# Antibody Fv design against acyl carrier protein

The target was acyl carrier protein: MSAMYEKLVDILGNHFAVDRGTITPEATFEDLKMDSLFLVEFLLVIQSEFDVKLEDDAATLTDTIGHVAHLLEDRTKATAQ

The starting Fv, with each chain numbered sequentially, was: VH: QVQLVQSGAEVQKPGASVKVSCKASGYTFTDRLINWVRQATGQGLEWMGWMDPEEGKTGYAQKFQGRVTLTRNTSISTAYMELTSLRSEDTAVYYCATGGDLYSPNFLALAYWGQGTLVTVSS VL: DIQLTQSPSSLSASVGDSVTITCRASQGIYKVLAWYQQRPGKVPEVLIYAASTLQSGVPSRFSGSGSGTDFTLTISSLQPEDVATYYCQKYSLPDSTFGQGTRLEIK

This is the structural model for those sequences.
């Protein structure tokens, strides 16, 4: 499991009160019972926390946690150059 | 420019209810959350809850759960806060407030405030 | 429930001073923190959101920093119009909360 994925699990568990036992790389935001408004907040939190810019539709409720972790890994590697 | 105009001051007795209105203009009413915040005289700010005008979803501070109801009428761009079972401790100025549009970085911060509505609860 | 504790509760400073107000969260809140100014007799106004981002139109002498649990608001070169009570706020879904406030006076 990547370091970025573990950080997302912490944000989902701590800030959004998602049951950590339900979080897997294959879980979707919909599986975690998030709605679109909470997803918007989540995207704003991760953009601020990791100092990255994402498009408004960078993730949807059917996207997985692993997908977002991979997206952030790519964006932080690109900005580290 | 974003403007929030609230209804006038209210005087109520303990046990009664009050409903404060907040009319929005200068933006698309359904694009921003409406928050309600109160402030007793000489005291700090106290967050009460938020309401999403698009679908009417709400979230309430635990202290007010069961006593506050946040609603809206989208046809007249107006949000409402109703507080029931009033006590003298509910005497305060009640504010509505909103942030930026959906996806704006200040979406959930309170950038625009109504003028406040004094609610006085006395015997 | 996340609680925010501001320090100090009040302070008095001179025009031109640099002052710092702190806000401590009972749990980590990442950077979802805003600062508000409420001048006497006025409605609150947002100064800073996302811990450090200055709201449009706010003078650059205001700055914010921090993440997690410890946050600061700094006013450099204090002006007479900065007399106010300052509040921090954790803003989030499903709930939000304010600090108890810090009263700033000019001596």
């Amino acid at each position: 499991m990547s370091a970025m994925y573990e950080k997302l699990v912490d944000i989902l568990g701590n800030h959004f009160a998602v049951d950590r036992g339900t979080i897997t790389p294959e879980a979707t935001f919909e599986d975690l019972k998030m709605d679109s408004l909470f997803l918007v907040e989540f995207l704003l939190v991760i953009q601020s926390e990791f100092d990255v810019k994402l498009e408004d539709d960078a993730a949807t409720l059917t996207d997985t946690i692993g997908h977002v972790a991979h997206l952030l890994e790519d964006r932080t590697k690109a900005t580290a150059q | 420019q974003v403007q929030l105009v609230q209804s006038g001051a209210e005087v109520q007795k303990p046990g009664a209810s009050v409903k404060v209105s907040c009319k929005a203009s200068g933006y698309t009413f359904t694009d921003r959350l409406i928050n309600w915040v109160r402030q007793a005289t000489g005291q700090g700010l106290e967050w009460m809850g938020w309401m999403d005008p698009e679908e009417g979803k709400t979230g309430y501070a635990q202290k007010f759960q069961g006593r506050v109801t946040l609603t809206r009428n989208t046809s007249i761009s107006t949000a409402y806060m109703e507080l029931t079972s009033l006590r003298s401790e509910d005497t305060a100025v009640y504010y509505c407030a909103t942030g930026g549009d959906l996806y704006s970085p200040n979406f959930l911060a309170l950038a625009y405030w109504g003028q406040g509505t004094l609610v006085t609860v006395s015997s | 429930d996340i609680q925010l504790t501001q320090s100090p509760s009040s302070l008095s400073a001179s025009v031109g001073d640099s002052v710092t107000i702190t806000c401590r969260a009972s749990q980590g809140i990442y950077k979802v923190l805003a600062w508000y100014q409420q001048r006497p007799g006025k409605v609150p106004e947002v100064l800073i959101y996302a811990a450090s981002t200055l709201q449009s139109g706010v003078p650059s002498r205001f700055s914010g920093s921090g993440s997690g649990t410890d946050f600061t608001l700094t006013i450099s070169s204090l002006q007479p119009e900065d007399v106010a009570t300052y509040y921090c706020q954790k803003y989030s879904l499903p709930d939000s909360t304010f600090g108890q406030g810090t009263r700033l006076e000019i001596k």

All structures and binding outcomes here were computer predictions, and none was measured.

Trial 1. The edits were heavy-chain Leu33 to Ile and Leu102 to Ile, and light-chain Leu93 to Phe. Leu33 had touched target Leu37, and Leu102 target Val40; Leu93 had lain against target Leu37, Phe38 and Glu41, its backbone hydrogen-bonded to Glu41. Relative to the starting design, the first incumbent, predicted affinity was sharply lowered. No reliable pose emerged. Phenylalanine may have crowded a snug site, but the edits could not be separated.

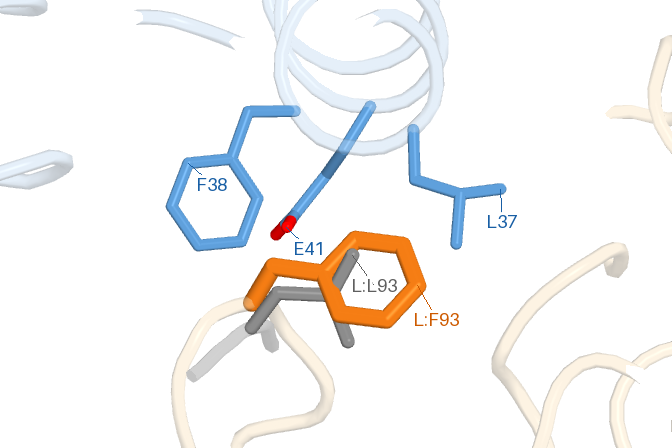
Light-chain Leu93 to Phe beside target Leu37, Phe38 and Glu41, with the old side chain gray, the new one orange and the target's residues blue. These views use one predicted model apiece and draw its polar contacts as dashes; the text goes by what most predictions agree on, which may be fewer bonds.

Trial 2. The edits were heavy-chain Tyr103 to Lys and Ser104 to Ala, and light-chain Asp95 to Gly. Tyr103 had rested on target Val40 and Asp56, Ser104 had grazed target Leu44, and Asp95 had made no lasting contact. Against the target, this form was predicted to perform far better than the incumbent, and replaced it. The new residues hardly touched the target. Light-chain Tyr30 gained packing on target Asn14 and light-chain Pro94 on target Phe16, while heavy-chain Leu102 loosened from target Val40. Adding a positive charge and removing a negative one may have suited this acidic target, though no edit could be credited alone.

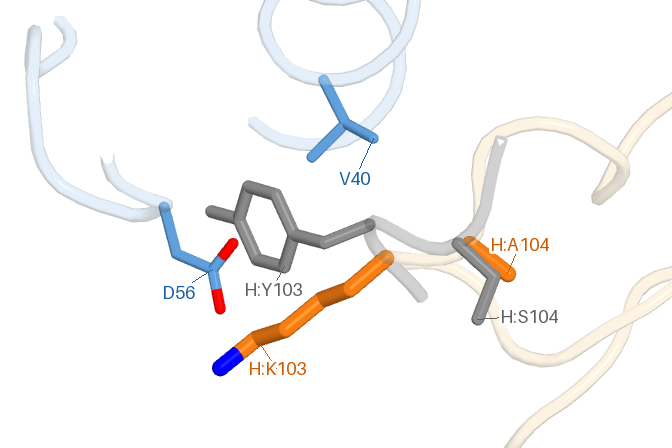
Heavy-chain Tyr103 to Lys and Ser104 to Ala, with target Val40 and Asp56.

Trial 3. The edit was heavy-chain Leu108 to His, where leucine had packed against target Glu41. Given this edit, the variant was expected to fall far short of the incumbent in binding. The model could not place it confidently. Leucine probably covered the glutamate's nonpolar stem in a way that a rigid, polar ring could not.

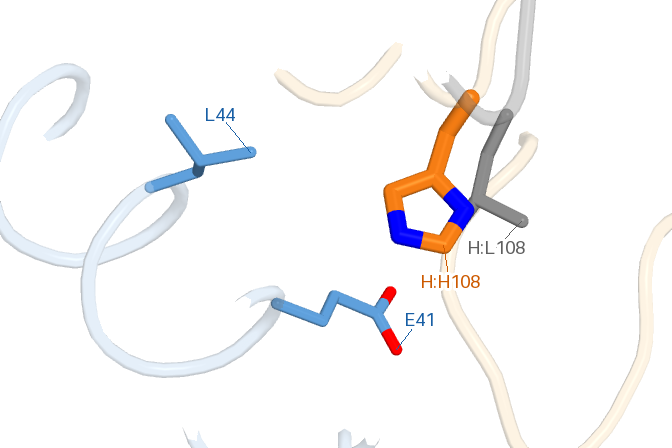
Heavy-chain Leu108 to His, overlaid on the earlier pose, with target Glu41 and Leu44.

Trial 4. The edit was light-chain Tyr30 to His. Tyrosine had packed against target Ile11, Asn14 and Glu49, and hydrogen-bonded to Asn14 and the Asp10 backbone. Predicted affinity went down steeply, and the pose became uncertain. The shorter histidine probably could not fill this site while reaching the same polar partners.

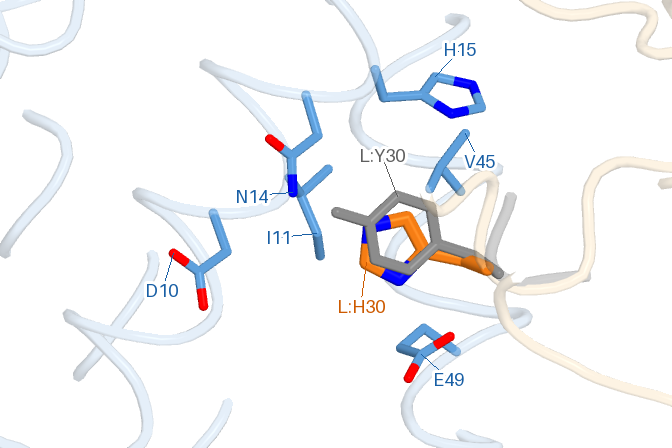
Light-chain Tyr30 to His, with target Asp10, Ile11, Asn14 and Glu49.

Trial 5. The edits were heavy-chain Trp50 to Tyr and light-chain Tyr91 to Leu. Trp50 had leaned on target Leu37, while Tyr91 had only brushed target His15 and Glu41. Relative to the incumbent, modelled affinity was greatly lowered, with no dependable pose. Both side chains shrank, so lost cover for target Leu37 or weaker support for the binding loops could have been responsible.

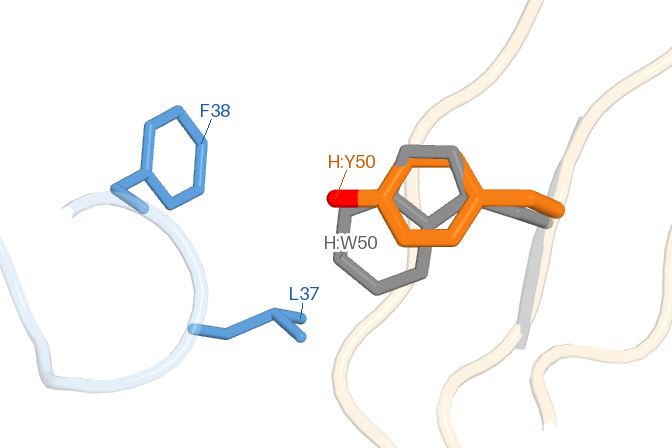
Heavy-chain Trp50 to Tyr, overlaid on the earlier pose, with target Leu37 and Phe38.

Trial 6. The edit was heavy-chain Leu102 to Ile, where leucine had only skimmed target Leu37 and Val40. This form was predicted to perform better against the target, and became the incumbent. Isoleucine packed against target Leu37, and light-chain Tyr30 gained a hydrogen bond to the backbone of target Ile11. Earlier branching apparently fitted the hydrophobic patch better. This pointed to the other edits as the trouble in trial 1, although the background had since changed.

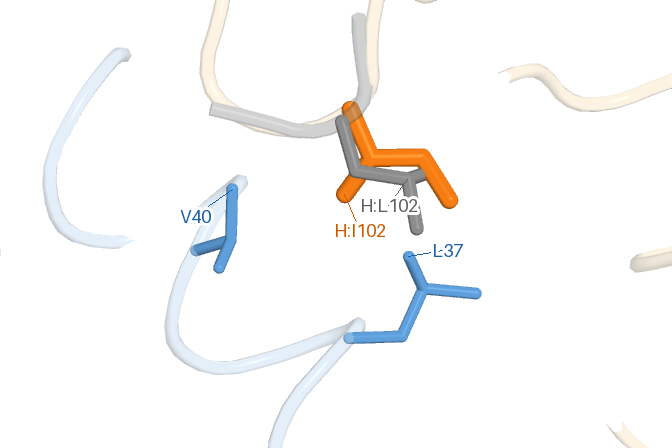
Heavy-chain Leu102 to Ile, with target Leu37 and Val40.

Trial 7. The edits were heavy-chain Lys103 to Thr and light-chain Gly95 to Ser. In the incumbent, Lys103 had packed against target Val40, and Gly95 had made no lasting contact. Given these edits, the variant was expected to bind far less well, and no trustworthy pose was found. Losing lysine's reach and charge, or glycine's backbone freedom, might each have mattered.

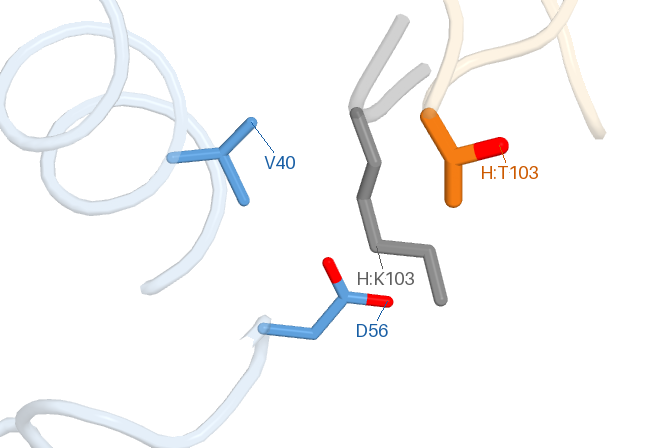
Heavy-chain Lys103 to Thr, overlaid on the earlier pose, with target Val40 and Asp56.

Trial 8. The edits were heavy-chain Phe107 to Asp, and light-chain Lys31 to Leu and Ser92 to Lys. Phe107 had covered target Val40, Glu41 and Leu44, Lys31 had grazed target Ser48, and Ser92 had sat against target His15. Predicted affinity fell heavily, leaving no clear pose. A carboxylate facing hydrophobic residues and a glutamate was a plausible cause, though it was not tested alone.

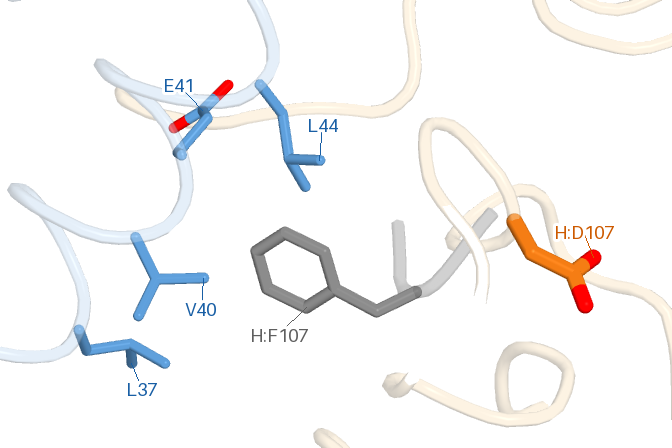
Heavy-chain Phe107 to Asp, overlaid on the earlier pose, with target Val40, Glu41 and Leu44.

Trial 9. The edit was heavy-chain Phe107 to His, replacing the ring that had spanned target Val40, Glu41 and Leu44. Relative to the incumbent, computed affinity was much lowered. Histidine kept only the packing on Leu44, and neighboring heavy-chain Leu108 lost its hold on target Glu41. Aromaticity alone seemed insufficient; this stretch of helix apparently needed a larger, nonpolar ring.

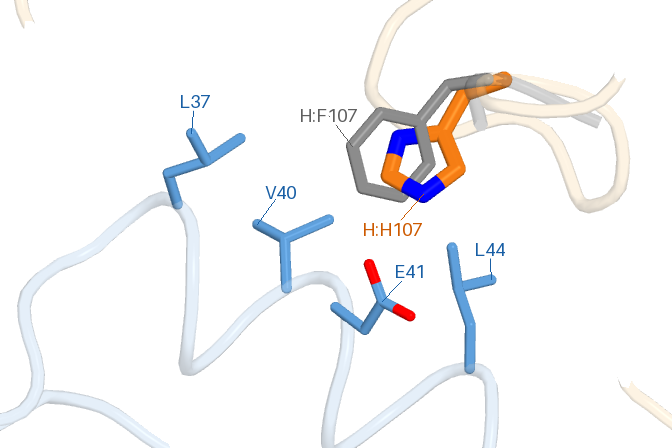
Heavy-chain Phe107 to His, with target Val40, Glu41 and Leu44.

Trial 10. The edit was heavy-chain Pro105 to Trp, where proline had made only glancing contact with target Leu44. Against the target, this form was predicted to perform far worse than the incumbent, and its placement was unreliable. So slight a contact did not explain the loss. Proline may have shaped the CDR-H3 loop, or tryptophan may have lacked room.

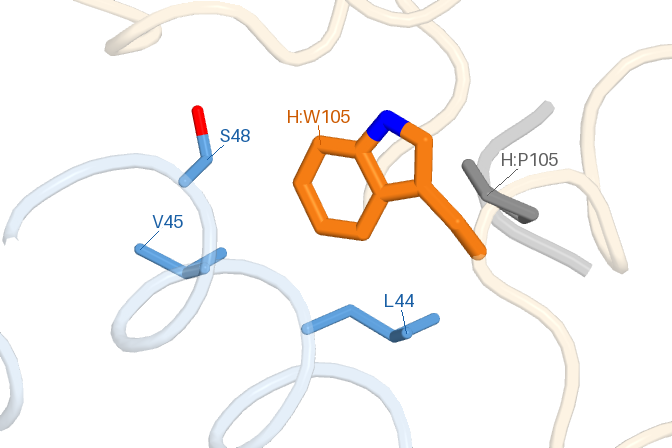
Heavy-chain Pro105 to Trp, with target Leu44, Val45 and Ser48.

Trial 11. The edits were heavy-chain Phe107 to Glu and light-chain Lys31 to Met. Phe107 had lain across target Val40, Glu41 and Leu44, and Lys31 had brushed target Ser48. Given these edits, the variant was expected to trail the incumbent by a wide margin in binding. No convincing pose resulted. This fitted a need for a nonpolar residue at heavy-chain 107, although losing the lysine, as in trial 8, could have contributed.

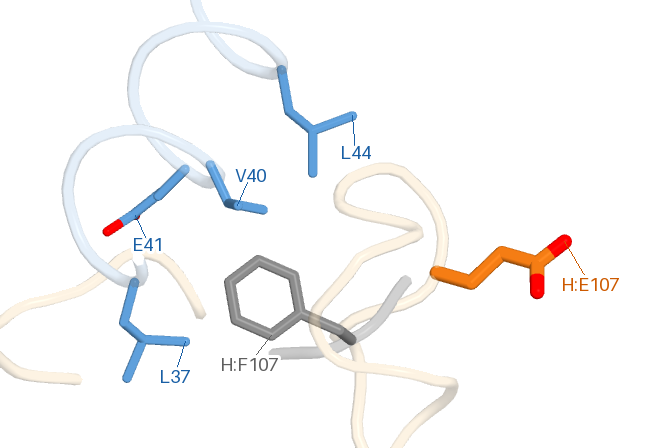
Heavy-chain Phe107 to Glu, overlaid on the earlier pose, with target Val40, Glu41 and Leu44.

Trial 12. The edit was light-chain Tyr30 to Asn. Tyrosine had packed against target Ile11 and Glu49, and hydrogen-bonded to Asn14 and the backbones of Asp10 and Ile11. Predicted affinity dropped sharply, and no pose was well supported. Asparagine could form hydrogen bonds but, like histidine, probably lacked the reach and packing surface.

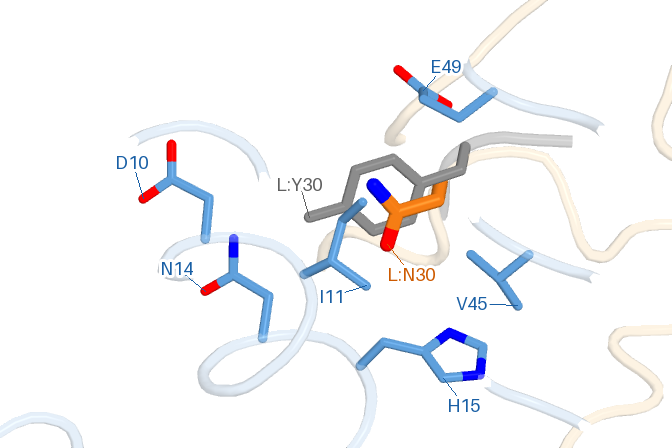
Light-chain Tyr30 to Asn, with target Asp10, Ile11, Asn14 and Glu49.

Trial 13. The edits were light-chain Ser92 to Glu and Leu93 to Ile. Ser92 had touched target His15; Leu93 had nestled among target Leu37, Phe38 and Glu41, with a backbone hydrogen bond to Glu41. Relative to the incumbent, predicted affinity was strongly lowered, and the pose was unresolved. Glutamate may have been repelled by the acidic surface, or isoleucine's branch may have disturbed the backbone bond.

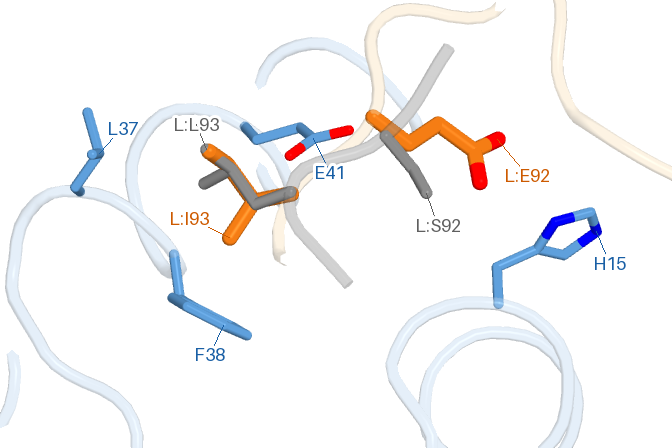
Light-chain Leu93 to Ile and Ser92 to Glu, with target His15, Leu37, Phe38 and Glu41.

Trial 14. The edit was light-chain Tyr30 to Arg, removing the ring that had packed against target Ile11 and Glu49 and hydrogen-bonded to target Asp10, Ile11 and Asn14. This form was predicted to perform far worse against the target than the incumbent, and gave no credible pose. Arginine offered length and a charge complementary to the nearby acids, so the site probably depended on tyrosine's particular combination of ring and hydroxyl.

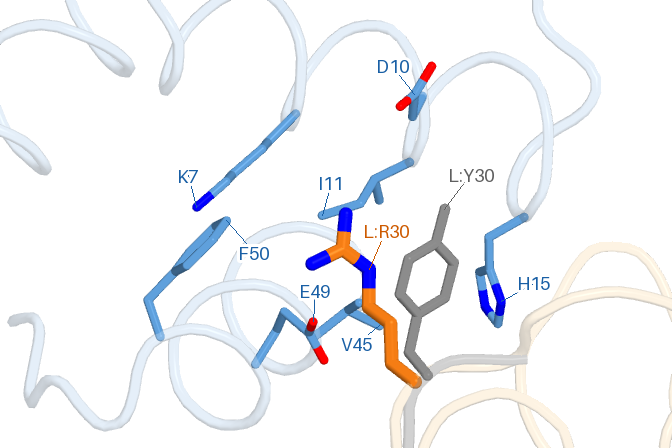
Light-chain Tyr30 to Arg, overlaid on the earlier pose, with target Asp10, Ile11 and Glu49.

Trial 15. The edits were heavy-chain Asp101 to Glu and light-chain Pro94 to Leu. Asp101 had made no persistent contact, while Pro94 had rested on target Phe16 and Phe38. Given these edits, the variant was expected to surpass the incumbent in binding, and took its place. Leu94 kept both phenylalanines and also reached target Ala17; Glu101 stayed clear of the target. Light-chain Tyr30 lost its hydrogen bond to the backbone of target Ile11. Broader hydrophobic packing by leucine was the likelier explanation, but the edits were not tried separately.

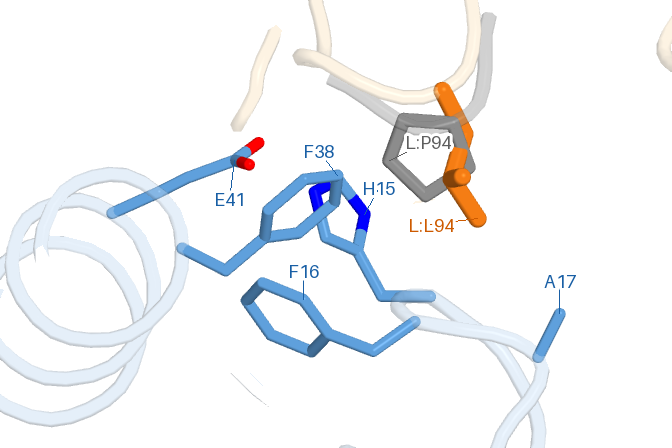
Light-chain Pro94 to Leu, with target Phe16, Ala17 and Phe38.

Trial 16. The edit was heavy-chain Ile102 to Trp, where isoleucine had packed against target Leu37. Predicted affinity stayed about the same, and the incumbent was retained. Tryptophan spread over target Ser36, Leu37 and Val40. Heavy-chain Lys103 gained a hydrogen bond to the backbone of target Asp56, light-chain Lys31 packed against target Ser48, and heavy-chain Phe107 gained target Leu37 but lost Glu41. The position evidently had room for bulk, but the rearrangement may have offset the added contact.

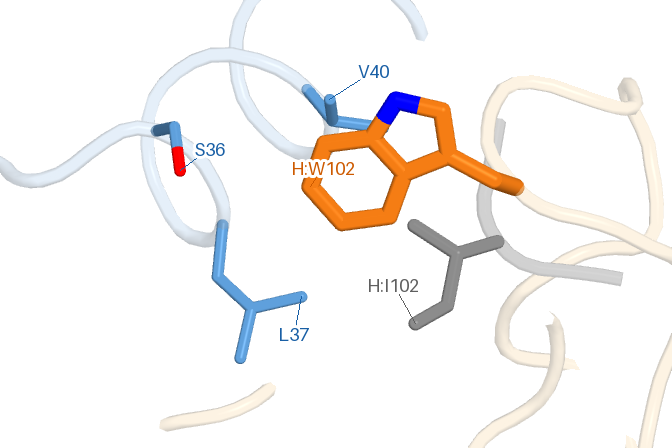
Heavy-chain Ile102 to Trp, with target Ser36, Leu37 and Val40.

The best design came from trial 15, with a confidently modelled interface and far better predicted binding than the start. It carried heavy-chain Asp101 to Glu, Leu102 to Ile, Tyr103 to Lys and Ser104 to Ala, and light-chain Pro94 to Leu and Asp95 to Gly.

Its sequence was: VH: QVQLVQSGAEVQKPGASVKVSCKASGYTFTDRLINWVRQATGQGLEWMGWMDPEEGKTGYAQKFQGRVTLTRNTSISTAYMELTSLRSEDTAVYYCATGGEIKAPNFLALAYWGQGTLVTVSS VL: DIQLTQSPSSLSASVGDSVTITCRASQGIYKVLAWYQQRPGKVPEVLIYAASTLQSGVPSRFSGSGSGTDFTLTISSLQPEDVATYYCQKYSLLGSTFGQGTRLEIK

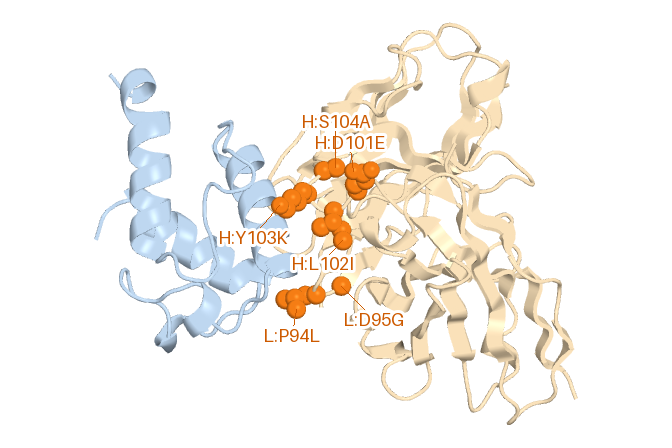
The whole final complex, with the target pale blue, the binder pale orange and side chains that differ from the start as orange spheres.

The predictions favored nonpolar cover for the target helix from Leu37 to Leu44. Heavy-chain Phe107 supplied a large hydrophobic ring, Leu108 an aliphatic contact with target Glu41, and Ile102 a fit against target Leu37, alongside heavy-chain Leu33 and Trp50. Light-chain Leu93 and Leu94 extended this cover to target Phe38, Phe16 and Ala17. On the target helix bearing Asp10 to His15, the predictions favored tyrosine at light-chain 30 for both packing and hydrogen bonding, with the small light-chain Val32 and Ser92 against His15.

The favored design also kept heavy-chain Lys57 in a salt bridge with target Asp35, heavy-chain Lys103 against target Val40, and light-chain Lys31 hydrogen-bonded to the backbone of target Ser48, though none was tested alone. The predictions argued most clearly against histidine at heavy-chain 107 or 108, tryptophan for heavy-chain Pro105, and histidine, asparagine or arginine for light-chain Tyr30. Acids at heavy-chain 107 and replacements for heavy-chain Trp50 or light-chain Ser92 and Leu93 also looked best avoided, on the weaker evidence of combined edits.